User: The target is an Fe/B12 periplasmic-binding domain-containing protein from an Anaerolineales bacterium, possibly just one domain of it.

Target sequence: MVNPIRRVVICGTSVFLMAIEAGLAKLPGMEVVRLNPHLPGAEARIMALSPDVVIVERSDNHAGQTQMLLSHGLPLVELDASRNVITVLSGRQVQVSKMEDLVRVIERALRTSFQDTDGD

Starting minibinder: NSIFVPDTLRINVSGLSAEELTALVSVLIEFAIVRAAHAAGELSEELIREARAKLRAFKRKARGNPRLFRLYEYIAEVVDEMDEEQRRQ

Modelled complex:
Amino acid sequence: MVNPIRRVVICGTSVFLMAIEAGLAKLPGMEVVRLNPHLPGAEARIMALSPDVVIVERSDNHAGQTQMLLSHGLPLVELDASRNVITVLSGRQVQVSKMEDLVRVIERALRTSFQDTDGD
Amino acid sequence: NSIFVPDTLRINVSGLSAEELTALVSVLIEFAIVRAAHAAGELSEELIREARAKLRAFKRKARGNPRLFRLYEYIAEVVDEMDEEQRRQ
């Protein structure tokens, strides 16, 4: 069985992210590239790498970066080291043409809003 | 006629060992990829198999930690639902 190469772009400079980078780099099928989000053109560099997933570090200075990456359909994993929280972010467009579609959308949103409250 | 539906999974990682954190992030990577592929109509048996392999490894790390085990159960259920939806098409 052959696992395909996953290109993971890690966007951050914290020690927490460096530990994650080190752990992931040991796994087979993982290509890990770390970028500094504070440099100009970071978003364009991320897009040029064609990553399968982007790991971002939550920052007050870069809130728009997360939205821009999401708008391009990239799967995101967001890390907030100050609160010890990891968030998987994504979204999809759903056609709503009848009531069953709306009910399904609401039910799915309730299930996908998992929050681990132990520790808050 | 269409709406954007955000999918959010939020996990507290306080107290996890480096080994547990690596396993968690690895399964979250696969989960994020599978969700995006499913939304694009590109989910494959291969992506599901890879996600399930990471889930099996995570289950072993989550044994004995009820918070992590609840997370494993949630992710496994969502992956199963996406797999079932894809197979109907």
């Amino acid at each position: 069985m052959v696992n395909p190469i996953r290109r993971v772009v890690i966007c951050g400079t914290s020690v927490f992210l460096m530990a994650i980078e080190a752990g992931l780099a040991k796994l087979p099928g993982m290509e890990v590239v770390r970028l500094n989000p504070h440099l100009p053109g970071a978003e364009a560099r991320i897009m040029a790498l064609s990553p399968d997933v982007v790991i971002v570090e939550r920052s007050d200075n870069h809130a728009g970066q997360t939205q821009m990456l999401l708008s391009h359909g990239l799967p995101l994993v967001e890390l907030d080291a100050s609160r010890n929280v990891i968030t998987v972010l994504s979204g999809r467009q759903v056609q709503v043409s009848k009531m069953e579609d709306l009910v399904r959308v609401i039910e799915r949103a309730l299930r996908t809003s998992f929050q681990d409250t132990d520790g808050d | 006629n269409s709406i954007f539906v955000p999918d959010t999974l939020r996990i507290n990682v306080s107290g996890l060992s480096a080994e547990e954190l690596t396993a968690l992030v690895s399964v979250l990577i696969e989960f994020a990829i599978v969700r995006a592929a499913h939304a694009a109509g590109e989910l494959s048996e291969e992506l599901i198999r890879e996600a399930r392999a990471k889930l099996r490894a995570f289950k072993r790390k989550a044994r004995g930690n009820p918070r992590l085990f609840r997370l494993y159960e949630y992710i496994a259920e969502v992956v199963d639902e996406m797999d079932e939806e894809q197979r109907r098409q």

Where does the binder sit?

Advisor: Its strand pairs with the target's strand from N84 to V96. Its first helix covers a hydrophobic patch including target I20, L24 and V53, its second passes the target's N-terminus, and its third lies near target F114. All structures and binding effects here are computed estimates, untested by experiment.

User: What does D7E/S14T do, in the binder's strand and the following loop?

Advisor: No real change is predicted. The longer E7 trades contact with target T112 for a salt bridge to target R108, while T14, like serine, only grazes target N84. The parent stays.

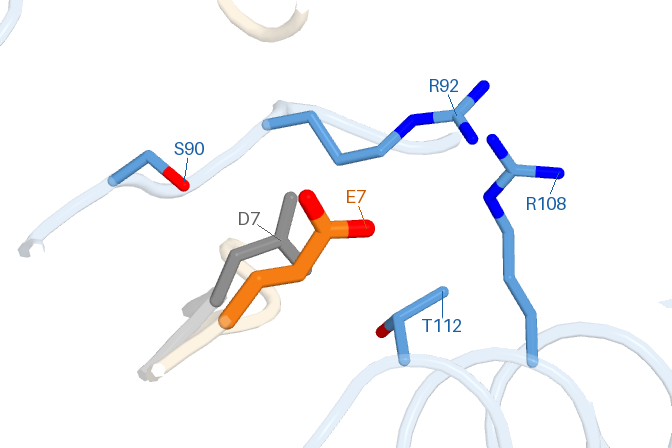
D7E near target S90, R108 and T112, with the old side chain gray, the new one orange and target residues blue. These views use one predicted model apiece and draw its polar contacts as dashes; some don't hold up in repeat predictions, and the text doesn't count them.

User: And D7H/T8V/I11V, all in the strand?

Advisor: This mutant is predicted to be harmless, but no improvement. Binder H7 and V11 keep their backbone hydrogen bonds to target S90 and I86, and V8 now rests on target L89. Pairing through the backbone may explain the tolerance.

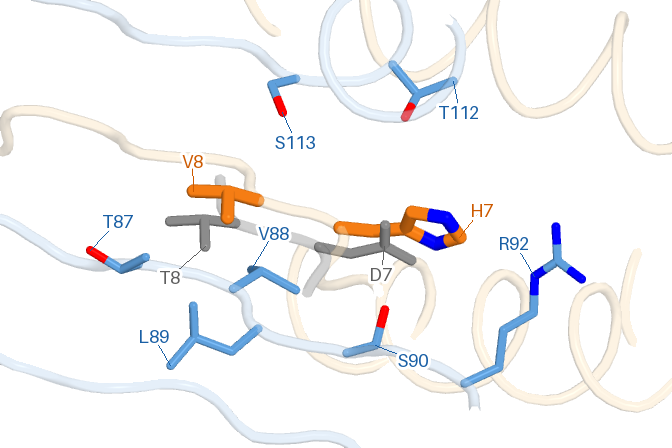
D7H and T8V beside target L89, S90 and T112.

User: What about A32L/L47F/R67K, one in each helix?

Advisor: It underperforms badly in silico. Binder L32 presses on target V53, P75 and V88, which alanine only brushes, and F47 meets target R6. K67 lacks arginine's salt bridges to target D116 and D118. Binder L28 and A36 also lose packing, so crowding at 32 is plausible, though not isolated.

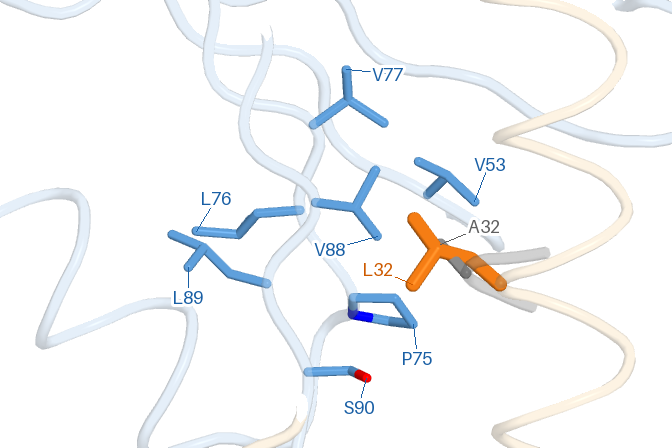
A32L among target V53, P75 and V88.

User: How does R10T/I29L fare, in the strand and first helix?

Advisor: It is predicted to stabilize the complex, and becomes the parent. Binder T10 keeps arginine's backbone bonds and adds a hydrogen bond to target T87; threonine also suits strands. L29 leaves target M30 but reaches I55 and V77 in the hydrophobic patch. Either edit could be responsible.

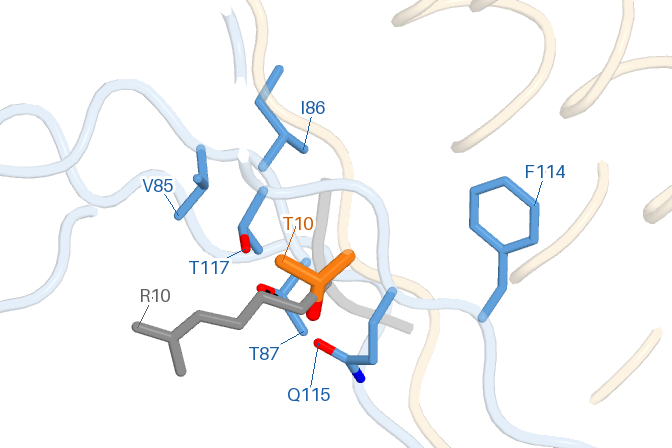
R10T beside target V85, T87 and F114.

User: What happens with I11L/R67N?

Advisor: The predicted effect is strongly negative. Binder L11 still pairs with target I86, but the short, neutral N67 loses the salt bridge to target D116. Binder T8 and T10 also lose contacts, so the lost charge, leucine's weaker strand preference or both may matter.

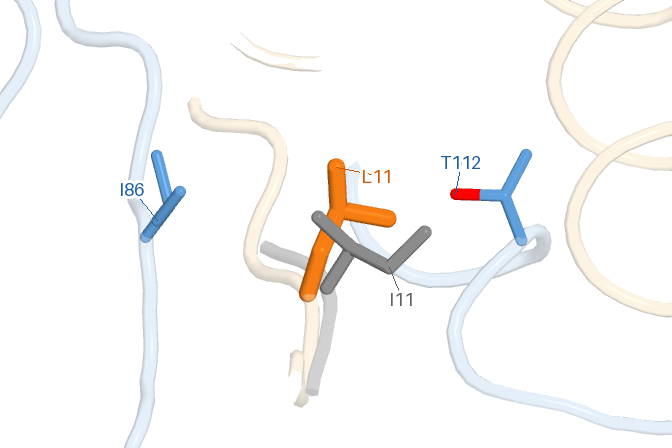
I11L near target I86 and T112, with the old binder laid onto the new pose.

User: And T8V/V13T/I33K?

Advisor: This is predicted to be very harmful. Binder V8 gains target L89 but drops hydrogen bonds to F114 and Q115, while T13 adds one to target N84. K33 forms a salt bridge with target D52, yet leaves V53 and approaches the positive R6. Since T8V appears in an earlier harmless mutant, suspicion leans toward the other two edits.

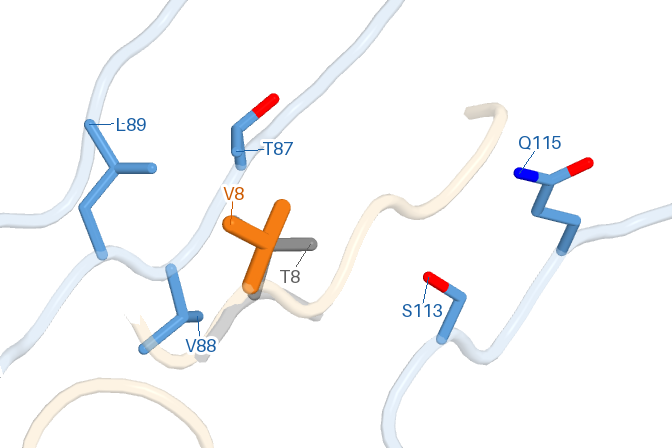
T8V near target L89 and Q115.

User: What does S2G/I3Y/A32T give?

Advisor: It is predicted to destabilize the complex greatly. Binder G2 loses serine's hydrogen bond to target Q93, Y3 keeps isoleucine's contacts, and N1 unpairs from target V96. T32 pushes a partly polar group against target V53, P75, L76 and V88. A frayed strand tip or crowding could explain the drop.

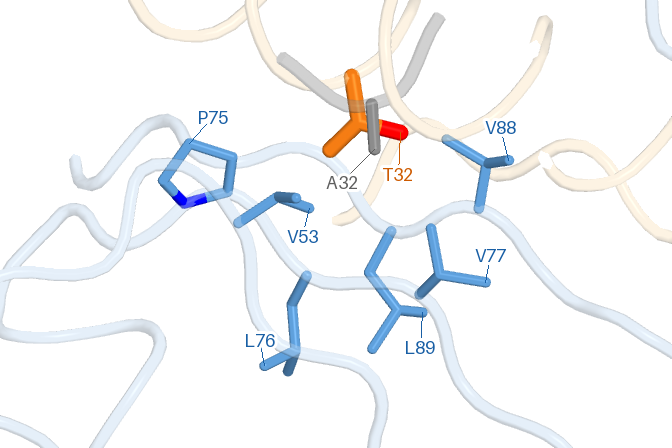
A32T against target V53, P75, L76 and V88.

User: How about F4Q/L9E in the strand?

Advisor: The mutant underperforms by a wide margin in silico. Binder Q4 gives up the ring's packing along target G91, R92 and Q93, and E9 loses target F114. Binder N1 and V5 shed backbone bonds too, suggesting that the strand loosens without that packing.

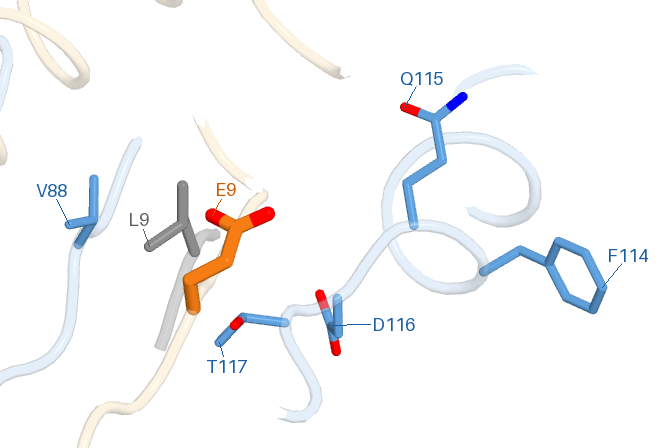
L9E near target V88 and F114.

User: And P6V/A39G/V78D?

Advisor: It outperforms the parent in silico and is carried forward. In the strand, V6 packs against target L70 and L89, where proline only skims S90 and G91. Binder F4 also gains target L70 and S71, though some pairing farther along is lost. The helical G39 and D78 hardly reach the target, so strand-friendly valine is the likeliest cause, though never tried alone.

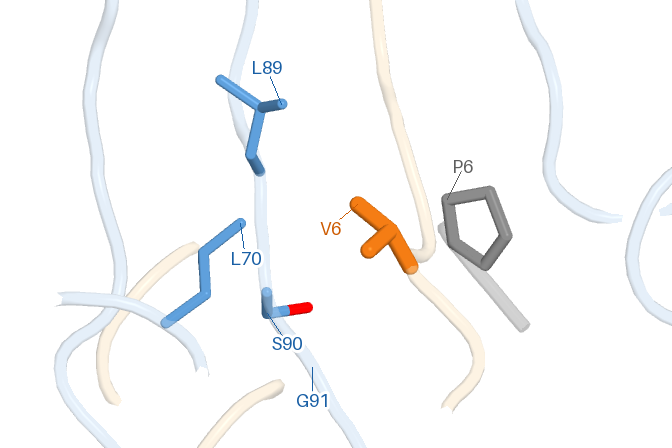
P6V beside target L70 and L89.

User: What about L29R/E85D, in the first and third helices?

Advisor: A large negative effect is predicted. Binder R29 loses leucine's contacts with target V8, I55 and V77 and brings charge into a hydrophobic patch, probably the main cost. D85 loses only glancing contact with target R108 and R111.

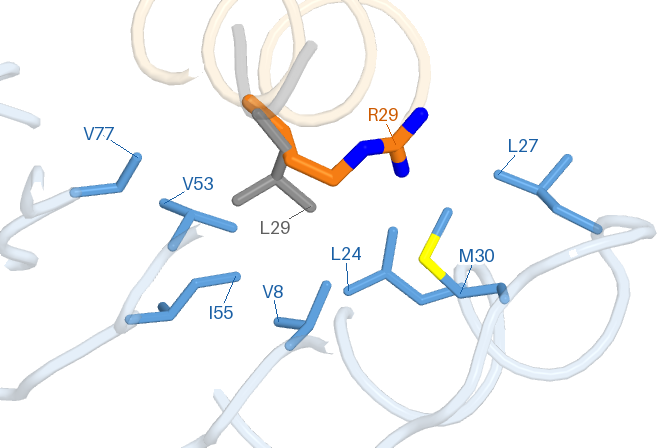
L29R among target V8, L24, I55 and V77.

User: How does N1F/N12P/Y74E compare?

Advisor: Its predicted effect is neutral. Binder F1 adds packing on target V96, and P12, like asparagine, makes little contact. E74 abandons tyrosine's hydrogen bonds and packing around target T112 to F114, so these seem dispensable or compensated.

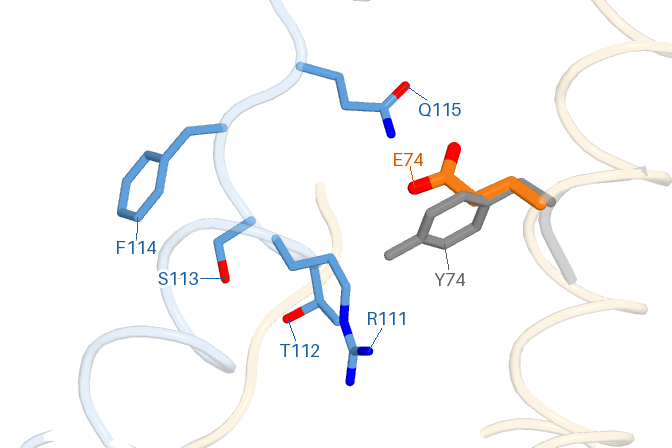
Y74E near target T112, S113 and F114.

User: And L9R/R35H?

Advisor: It ties with the parent in silico. Binder R9 sits near the like charges of target R108 and R111, but hydrogen-bonds to the R111 backbone and retains F114. H35 gains a hydrogen bond to target S90. Arginine's long chain may replace leucine's packing in a way glutamate's does not.

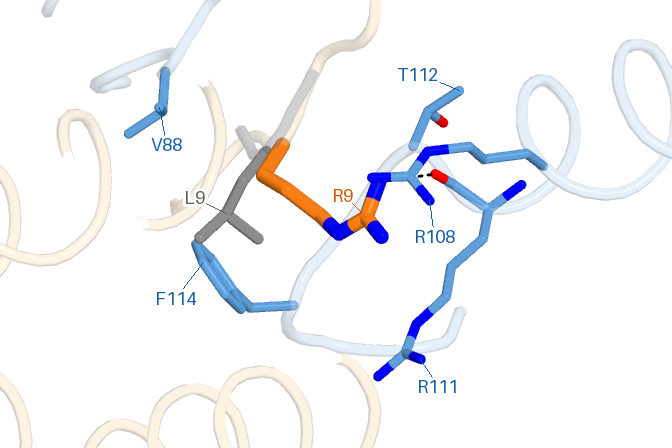
L9R near target R108, R111 and F114.

User: What does V5Q/L29N/A32W do?

Advisor: It is predicted to be severely harmful, and no reliable bound structure emerges, so new contacts are unknown. In the parent, V5 touches target V94 and V105, L29 fills the hydrophobic patch, and A32 rests on target P75. Two polar replacements and a bulky ring plausibly spoil those fits.

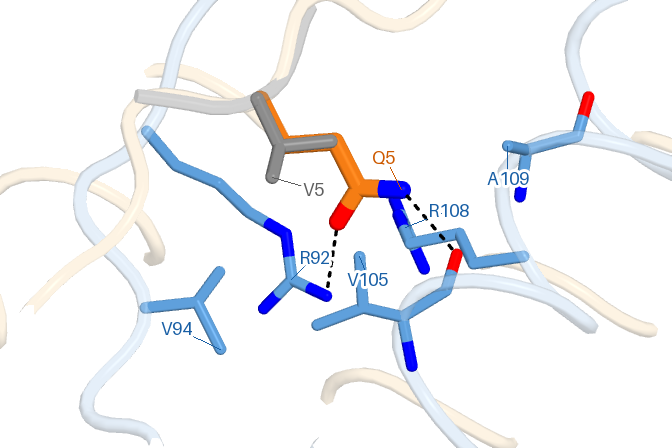
V5Q with target R92, V94 and V105.

User: What about T22F/F31M/Y74R?

Advisor: The mutant is predicted to be harmless, without gain. On the first helix, F22 extends from target G23 to L24, while M31 loses a faint contact with target V88. R74 keeps target F114 but not tyrosine's hydrogen bonds, again suggesting a permissive position.

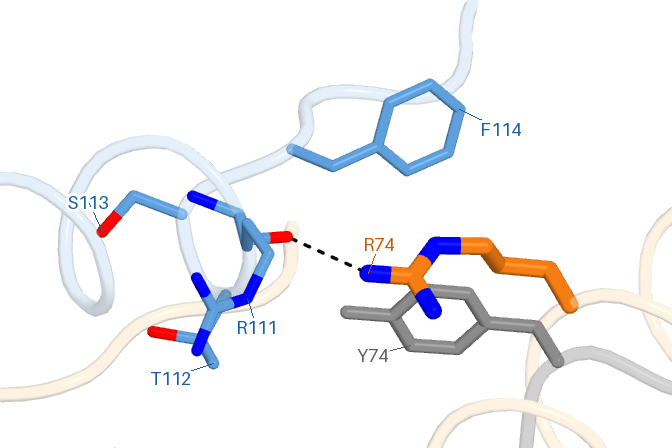
Y74R near target T112, S113 and F114.

User: And S2N/T22M/L29I?

Advisor: It performs about like the parent in silico. Binder N2 loses the hydrogen bond to target Q93, and M22 adds target I20 and L24. I29 loses target V8, I55 and V77 but stays hydrophobic. Either isoleucine serves about as well as leucine, or methionine compensates.

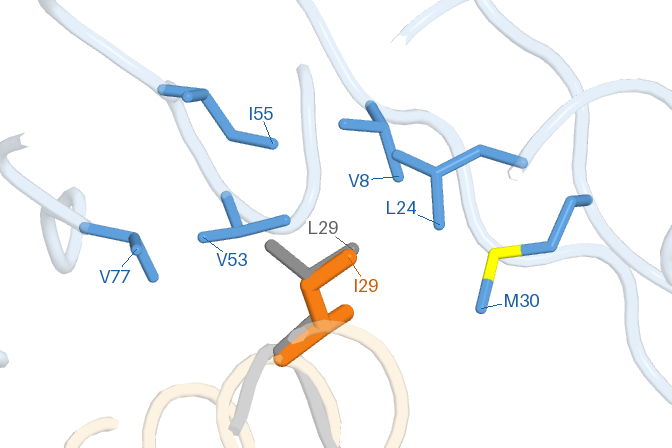
L29I among target L24, M30, V53 and I55.

User: How does S14N/E50R/Y74K fare?

Advisor: It is predicted to leave stability essentially unchanged. Binder N14 gains a hydrogen bond to target N84. On the second helix, R50 swaps a salt bridge with target R6 for a like-charge approach and a bond to the target P4 backbone. K74 still touches target F114. Gains and losses may cancel.

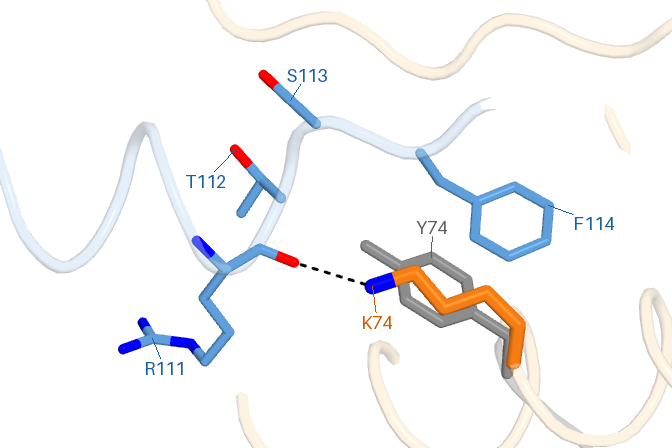
Y74K near target R111, T112 and F114.

User: Which design is best overall?

Advisor: The one carrying P6V/R10T/I29L/A39G/V78D, which outperforms the start in silico and has a confidently modeled interface.

Its sequence: NSIFVVDTLTINVSGLSAEELTALVSVLLEFAIVRAAHGAGELSEELIREARAKLRAFKRKARGNPRLFRLYEYIAEDVDEMDEEQRRQ

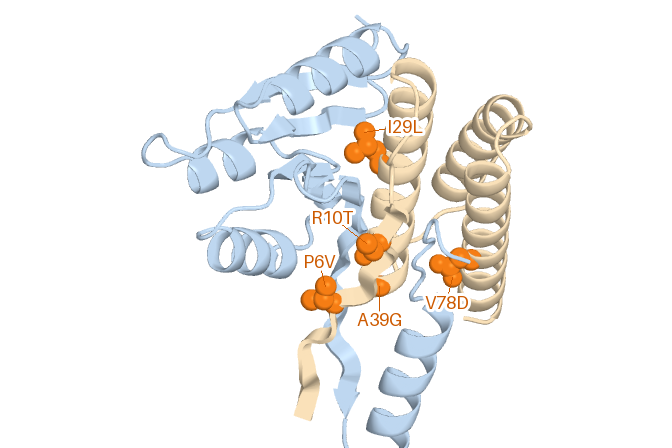
The whole final complex, with the target pale blue, the binder pale orange and side chains that differ from the start as orange spheres.

User: So what does this target want?

Advisor: The predictions favor a binder strand paired along target N84 to V96, with hydrophobic F4, V5 and V6 facing target L70, L89, V94 and V105, and T10 hydrogen-bonding to target T87. On the first helix, they favor leucine or isoleucine at 29 in the patch around target L24 and V53, flanked by nonpolar V25, L28 and I33, with a small alanine at 32. They also favor keeping binder R67 near target D116 and D118. Binder positions 7, 14, 22 and 74 appear tolerant.

The edits to avoid appear to be polar residues at 4, 5 or 29, glutamate at 9, lysine at 33, anything larger at 32, and replacing R67. Each comes bundled with other edits, so these warnings remain inferences.